# Side-chain choices in a minibinder for cytidylate kinase

The surface covered on the target, cytidylate kinase from Nitrososphaerota, comprised a cleft lined with lysine and arginine and a neighboring helix with exposed methionine and leucine. An 82-residue minibinder placed an acidic loop in the cleft, a sheet against the helix, and its own helices along the rim. All structures and binding effects described here, however plausible, were computed rather than measured.

Target sequence: MLRSVIISGPPAIGKTTIAKGLANELGLKYLSGGDVLKEMAKDQGFNTDRDDFWDTEAGMSFLNIRKRNPEFDKQVDERLKKIFLNDNVIITSYTLPWLVRDGVKIWLSGSQEASAKRMTIRDHISIESAIEIVKKRYEENKMLYKKLYGFNFGDDLSVFDTVIDTDGLGPDQVLEQAKKAVRNFYDSKTTSRS

Starting binder: MVPLNFVDGYGNFYSLERALYGAENPSFFDEEEDGNSGEGDEIVVSEEEVERIVRRLRRNPELRVRRFRDEGEVWVSIRRRR

Backbone model:
Amino acid sequence: MLRSVIISGPPAIGKTTIAKGLANELGLKYLSGGDVLKEMAKDQGFNTDRDDFWDTEAGMSFLNIRKRNPEFDKQVDERLKKIFLNDNVIITSYTLPWLVRDGVKIWLSGSQEASAKRMTIRDHISIESAIEIVKKRYEENKMLYKKLYGFNFGDDLSVFDTVIDTDGLGPDQVLEQAKKAVRNFYDSKTTSRS
Amino acid sequence: MVPLNFVDGYGNFYSLERALYGAENPSFFDEEEDGNSGEGDEIVVSEEEVERIVRRLRRNPELRVRRFRDEGEVWVSIRRRR
């Protein structure tokens, strides 16, 4: 049985925190798009063993190669998709929930006001500025993914197995709901085998 | 005049606008993207403007801002200090 999980949601919702916590709780590897970029750089002959690869001249040389390849973003998604389907990983991804049928797909839902409020606490900016930034990032993602893949990011949630409303919840509470959703999916898949 | 590019500690491209926002909001750089940002627009600016932008980004001591040159372009790496 495939045990891989995607955590998705709007920008600034805390996807990475939840994904890493879930990976630790389930004993699965967390994987990000940045890890895939490093693997692609390794395939091009770069030494990517440094933790600070993206702060090096070699890293910038690879990123110039990425910038010149208009298919690069799709290549990242295709490689991440292959890993997701074969290796039982926890990932964060804006796009992959609409690109795969298998695995556990979780959307973290939350109001833009709640996301903005969390930003004002951490970053000491006005609530109005934070709301505008969250809105702009969300709209940029919607436009990009409509252009690249033709789906309506954040509007069509039918592809997700679970939607978790994060408003009013702390990270531990969200993680507990995500963990329960994953366990329920695993149990459901085992019970409904045909 | 030189192309100026921004990148985070995960290899994602940023526009100037997002880089400046992150400099005022360091937790912005804690969130990993999926590596498929589509937002890495270069700008073409003078060397003096590169210096002003880097200085502005470095106002926040919680950030590490490094500058590199590659094939006639300027690259600025931005990440939160540990």
């Amino acid at each position: 049985m495939l045990r891989s999980v995607i955590i998705s949601g709007p920008p600034a919702i805390g996807k990475t925190t939840i994904a890493k916590g879930l990976a630790n709780e389930l004993g699965l590897k967390y994987l990000s798009g940045g890890d895939v970029l490093k693997e692609m750089a390794k395939d091009q002959g770069f030494n990517t063993d440094r933790d600070d690869f993206w702060d090096t001249e070699a890293g910038m040389s690879f990123l110039n190669i990425r910038k010149r390849n208009p298919e690069f973003d799709k290549q990242v998604d295709e490689r991440l998709k292959k890993i997701f389907l074969n290796d039982n990983v926890i990932i964060t991804s804006y796009t992959l929930p609409w690109l795969v049928r298998d695995g556990v797909k979780i959307w973290l839902s939350g109001s833009q006001e709640a996301s903005a409020k969390r930003m004002t606490i951490r970053d000491h900016i006005s609530i109005e500025s934070a709301i505008e930034i969250v809105k702009k990032r969300y709209e940029e993602n919607k436009m990009l993914y409509k252009k690249l893949y033709g789906f309506n990011f954040g509007d069509d949630l039918s592809v997700f197995d679970t939607v978790i409303d994060t408003d009013g919840l702390g990270p531990d509470q969200v993680l507990e709901q995500a963990k329960k959703a994953v366990r329920n999916f695993y149990d459901s898949k085992t019970t409904s085998r045909s | 005049m030189v192309p100026l590019n921004f990148v985070d500690g995960y290899g994602n491209f940023y526009s100037l606008e997002r880089a400046l926002y992150g400099a005022e909001n360091p937790s912005f750089f804690d969130e990993e993207e999926d590596g498929n940002s589509g937002e890495g627009d270069e700008i073409v600016v003078s060397e003096e403007e590169v210096e002003r932008i880097v200085r502005r980004l470095r106002r926040n001591p919680e950030l590490r801002v490094r500058r590199f040159r590659d094939e006639g372009e300027v690259w600025v790496s931005i990440r939160r200090r540990r």

Each mutant was made from, and compared with, the baseline, meaning the best binder up to that point.

## The sheet and the first helix

Compared with the baseline, the mutant carrying R79→Q showed essentially no change in predicted affinity. On the fourth strand, arginine had only grazed target D51, D52 and D55, and glutamine similarly skimmed target W54 and D55. The positive charge apparently contributed little.

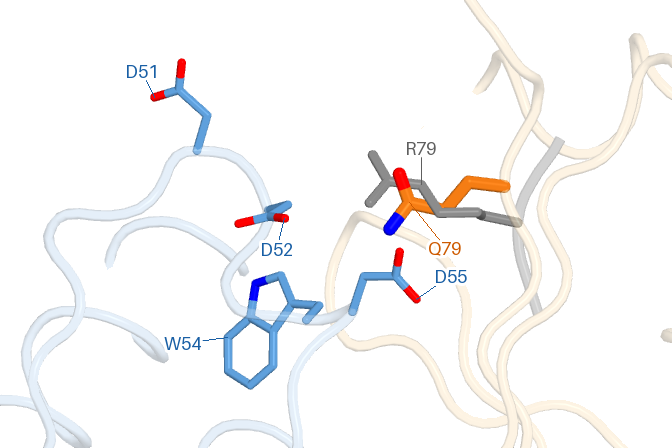
R79→Q near target D51, D52, W54 and D55, with the old side chain gray, the new one orange and target residues blue. Throughout, dashed lines are the polar contacts of just the one model drawn; the description keeps to bonds found in a majority of the models.

The replacement R18→V left modelled engagement comparable to the baseline. In the first helix, arginine had faced the like charge of target R137, whereas valine packed against target K136 and R137. Trading that repulsion for nonpolar contact was not enough to change the baseline.

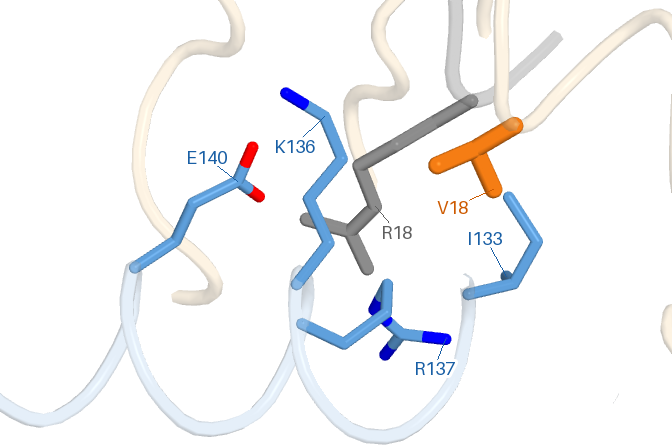
R18→V beside target I133, K136, R137 and E140.

With W75→T, the complex was predicted to be more loosely bound. The fourth-strand tryptophan had covered target M60, L63 and N64, and the mutant could not be placed reliably on the target. Threonine was probably too small to cover this patch, and tryptophan stayed.

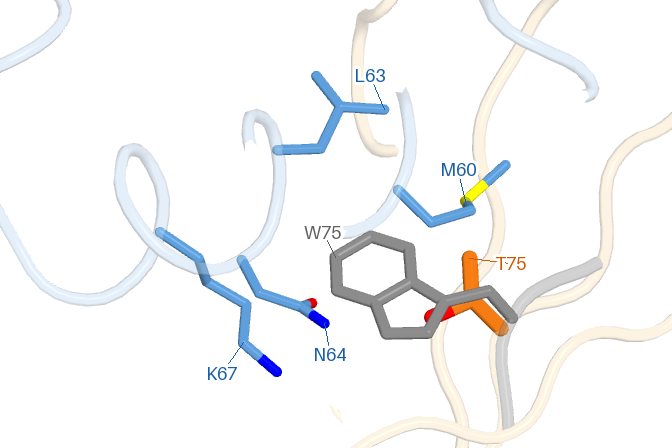
W75→T with target M60, L63, N64 and K67.

## The acidic loop and the rim of the cleft

The computed binding outlook for N36→D was neutral. The loop asparagine had rested on target D73 and hydrogen-bonded to target D77. Aspartate bonded to target T95 but brought a negative charge near D77, effects that may have cancelled.

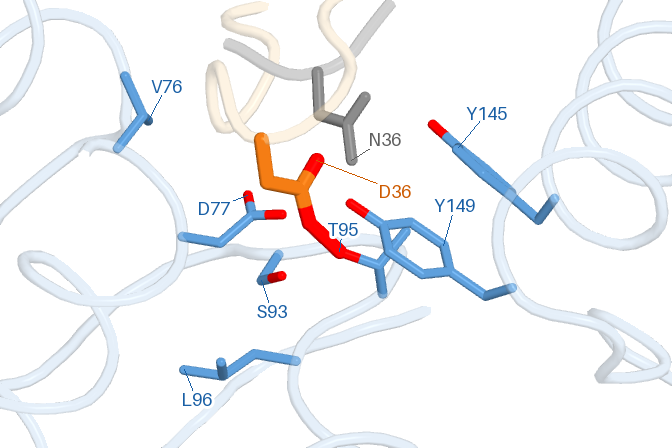
N36→D among target residues including D77, T95 and Y145.

Together, N5→H and G35→L amounted to a neutral change in predicted binding. On the first strand, histidine lay against target K67, to which asparagine had hydrogen-bonded. In the loop, leucine exchanged glycine's backbone bond to target R66 for packing against target G33, L37 and V76. Binder E42 and E73 lost their salt bridges to target K67, possibly offsetting the new packing, and the pair was not kept.

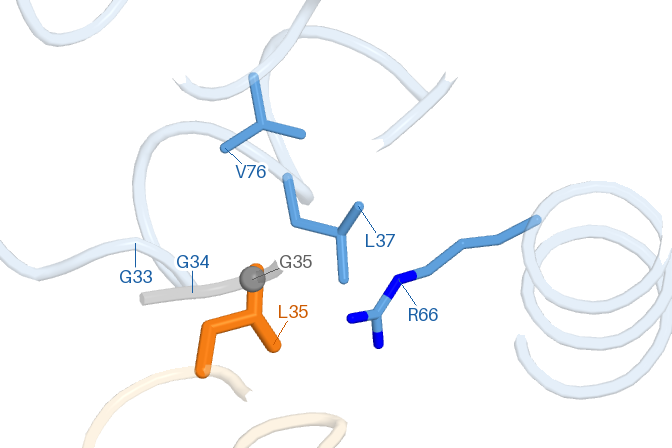
G35→L with target G33, G34, L37, R66 and V76.

Relative to the baseline, the R18→E mutant gained predicted affinity. Glutamate turned the first helix's like-charge encounter with target R137 into a salt bridge, despite lying near target E140. Since valine had removed the repulsion without benefit, the added attraction probably mattered. This mutant became the baseline.

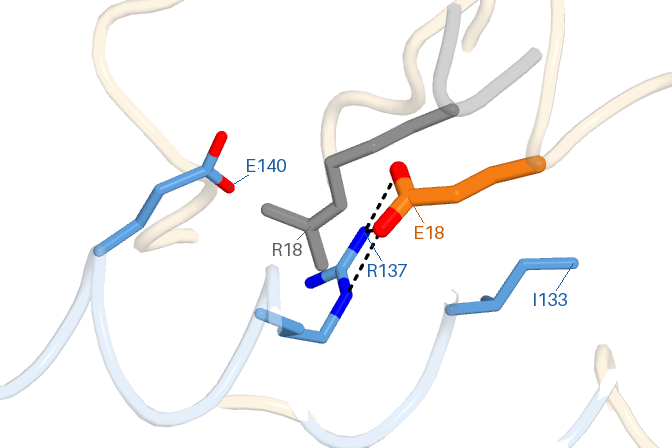
R18→E beside target I133, R137 and E140.

The combination of E31→H and R79→S had little effect on modelled engagement. The loop glutamate had formed a salt bridge with target K15 and a hydrogen bond to the backbone of target A12, while histidine leaned on target M119. On the sheet, serine gave up arginine's contact with target D55. New contacts from binder D34 and N36 may have compensated, and the baseline stood.

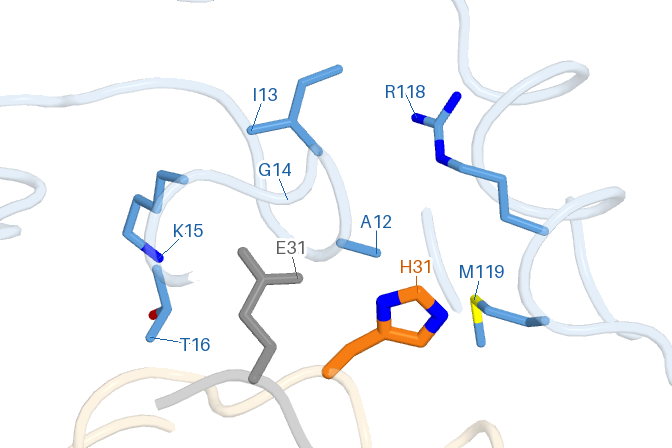
E31→H among target residues including A12, K15 and M119.

## Nonpolar patches facing the sheet and loop

With D70→V, the modelled complex seemed more tightly bound. The third-strand aspartate had hydrogen-bonded to target S61 and N64, whereas valine settled against target M60 and S61. Valine suits a strand and is less costly to bury than a charged group, which may explain the gain. The replacement was carried forward.

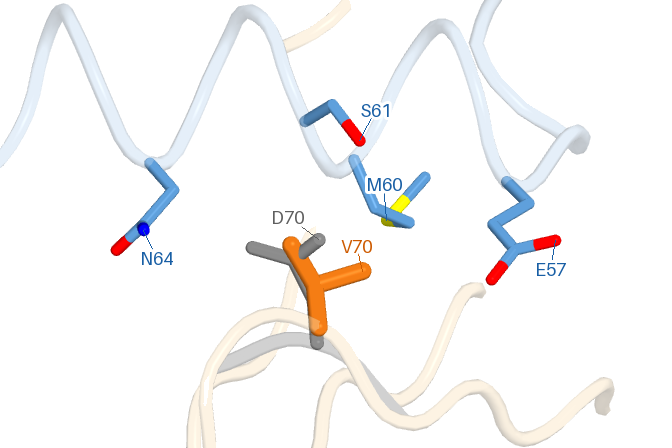
D70→V facing target E57, M60, S61 and N64.

For G35→L alone, the predicted outlook was positive. Glycine had only brushed target R66 in this baseline, while leucine reached target G33, G34 and L37, plausibly filling empty space. It joined the baseline. The earlier mutant containing this leucine had also carried H5 and lacked E18 and V70, so its neutral result could not be assigned to histidine alone.

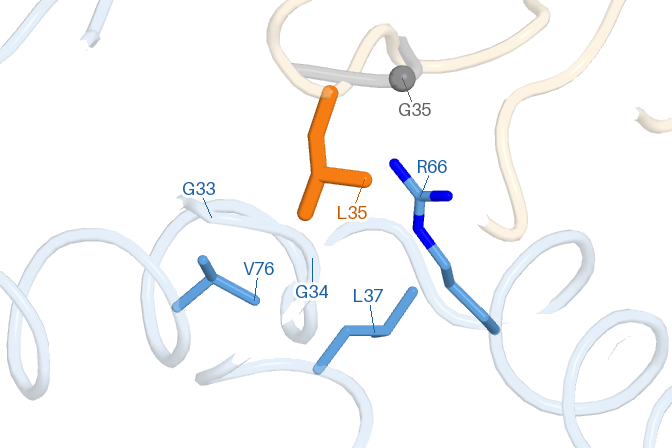
G35→L beside target G33, G34, L37, R66 and V76.

V70→S was a setback for predicted binding. Serine hydrogen-bonded to target N64 but surrendered valine's packing against target M60 and S61. Both polar residues tried here thus ranked below valine, suggesting that nonpolar contact was worth more than their hydrogen bonds.

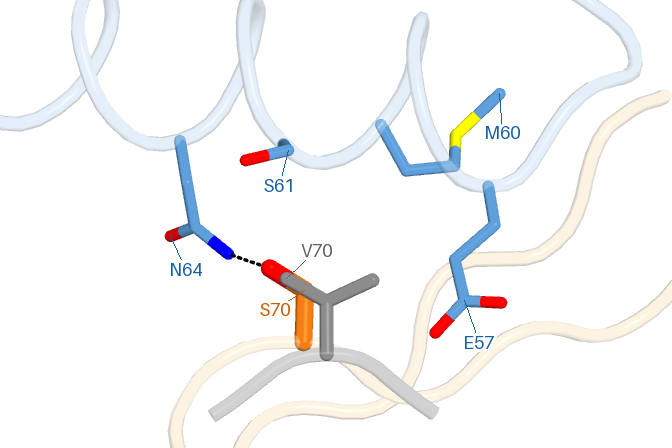
V70→S facing target E57, M60, S61 and N64.

## Charged and polar contacts

Against the baseline, the mutant carrying P26→Y and E73→D showed a large loss of predicted affinity. Neither proline nor tyrosine, in the second helix, made lasting contact with the target. On the fourth strand, glutamate had paired with target K67 and R68, but the shorter aspartate reached only K67. Reduced reach or a change in helix shape could have contributed, although the contacts did not explain so large a loss and neither replacement was tested alone.

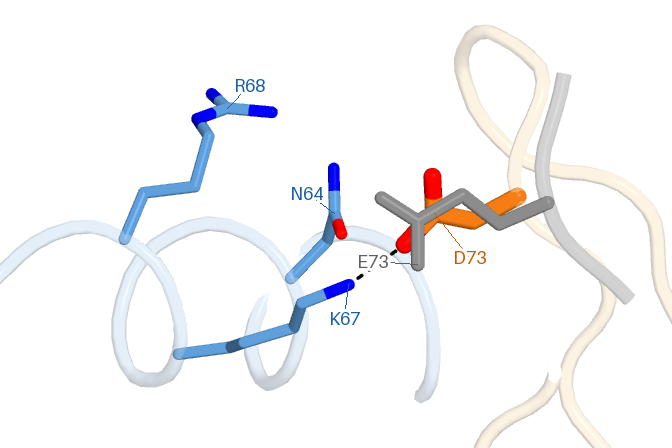
E73→D near target N64, K67 and R68.

After E62→F, computed engagement remained comparable to the baseline. This loop glutamate had formed a salt bridge with target R122, and phenylalanine found no consistent partner. The bridge was perhaps dispensable, or balanced by a new one between binder E17 and target K136.

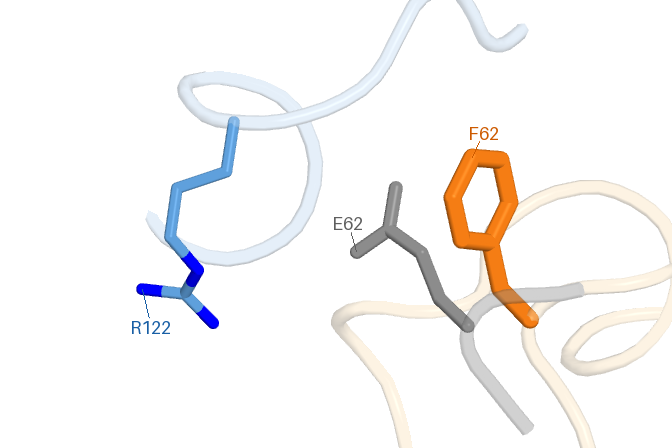
E62→F with target R122.

With R79→H, the complex was predicted to be about as tightly bound. Histidine preserved the packing against target D55 and added a hydrogen bond to it. As with glutamine and serine, the result suggested a tolerant position.

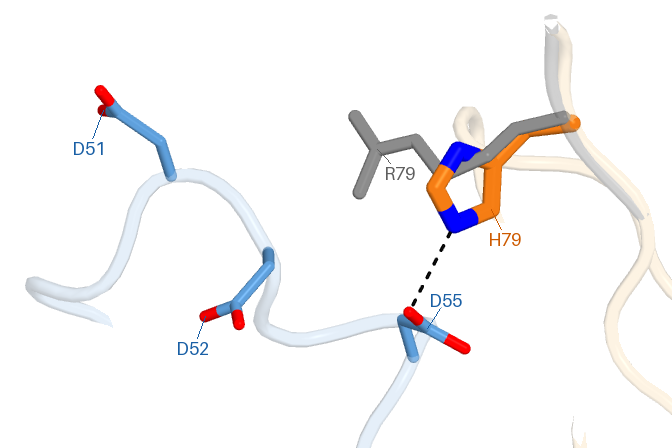
R79→H near target D51, D52 and D55.

The modelled outlook for E32→T was negative. Threonine kept the loop's backbone bond to target T16 but lost glutamate's hydrogen bond to target S32, and binder E31 lost contacts with target T16 and T17. Glutamate's length and charge probably helped seat the loop, and it was retained.

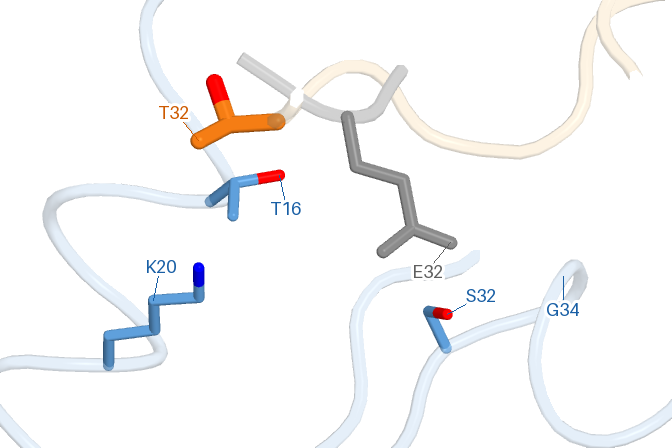
E32→T with target T16, K20, S32 and G34.

N36→Q was neutral for predicted binding. The loop's backbone bond to target R66 persisted, and the longer side chain reached target R137 without evident benefit. A contact made through the backbone may depend little on the side chain.

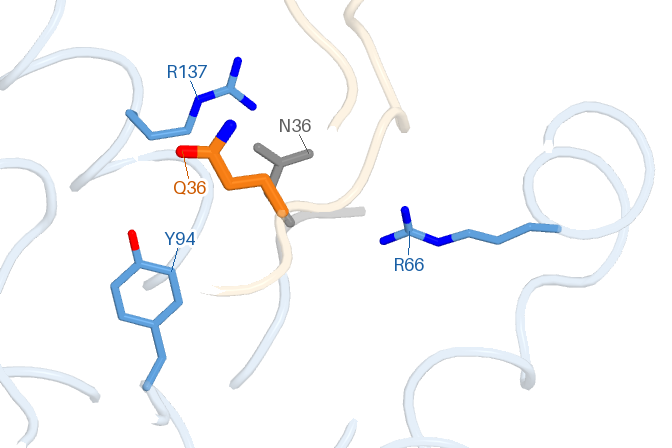
N36→Q beside target R66, Y94 and R137.

Compared with the baseline, the R69→H mutant showed no appreciable change in computed affinity. Both side chains made only glancing contact with target E57 from the third strand, so there was presumably little to gain or lose.

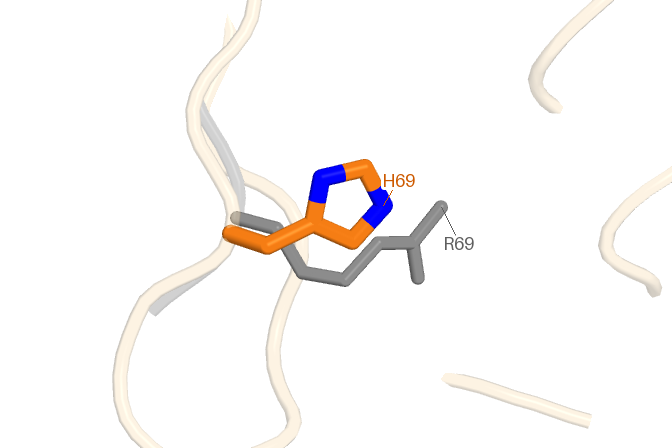
R69→H, with no target residue near enough to be drawn.

## The helices along the rim

Y21→F left predicted engagement similar to the baseline. The first-helix tyrosine had nestled against target M119, I125, A130 and I133. Phenylalanine kept most of this packing, exchanging target I125 for T120 and S129. The hydroxyl therefore seemed unnecessary, though tyrosine stayed.

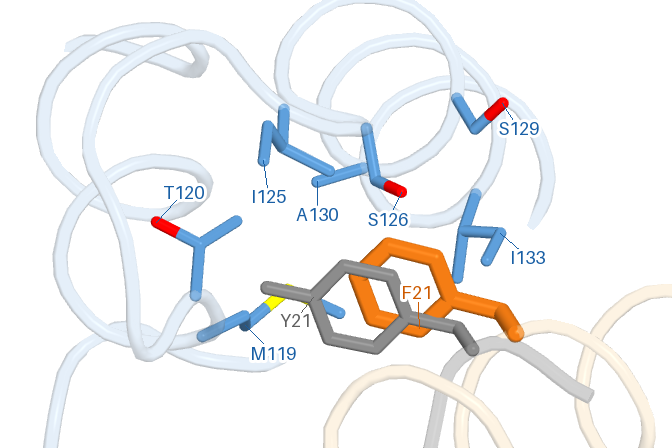
Y21→F among target residues including M119, I125, A130 and I133.

With Y14→L and F28→L, the modelled complex seemed more tightly bound, and both were kept. Loop position 14 only grazed target R137 before and after, while second-helix L28 made less contact with target M119 than phenylalanine had. These local contacts did not explain the gain. Elsewhere, binder E17 gained a salt bridge to target K136, and binder E32 bonded to the backbone of target G34. A small repositioning was possible, but neither replacement could be credited separately.

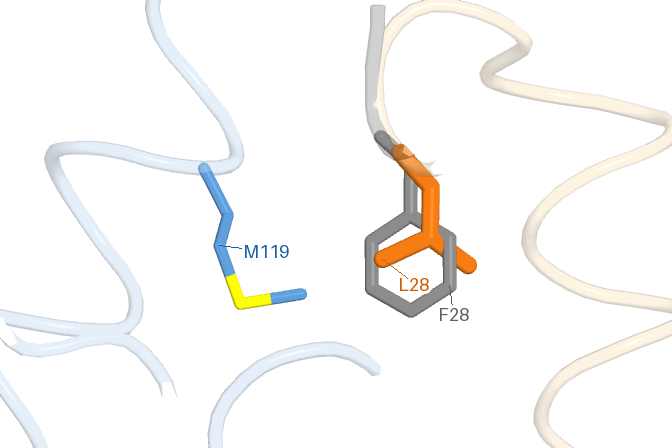
F28→L beside target M119.

## The whole interface

The best design carried Y14→L, R18→E, F28→L, G35→L and D70→V. It ranked far above the starting binder in predicted binding, and its interface was modelled with confidence.

Final binder: MVPLNFVDGYGNFLSLEEALYGAENPSLFDEEEDLNSGEGDEIVVSEEEVERIVRRLRRNPELRVRRFRVEGEVWVSIRRRR

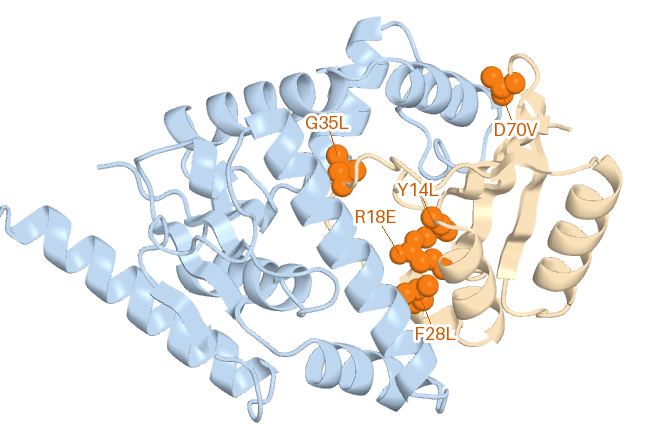
The final complex, with the target pale blue, the binder pale orange and side chains that differ from the start as orange spheres.

The predictions favored nonpolar contact at two patches. Against the target helix bearing M60, they preferred a large aromatic side chain at binder position 75 and a compact hydrophobic one at 70. Beside target L37, they preferred leucine to glycine at position 35, at least with binder E18 and V70 present. They also favored glutamate at 18, opposite target R137, and at 32, within reach of target S32. Binder positions 21, 36, 62, 69 and 79 tolerated the replacements tried.

The choices to avoid, by these predictions, were a small side chain at 75, a polar one at 70, a positive charge at 18, a short uncharged residue at 32, and the combination of tyrosine at 26 with aspartate at 73.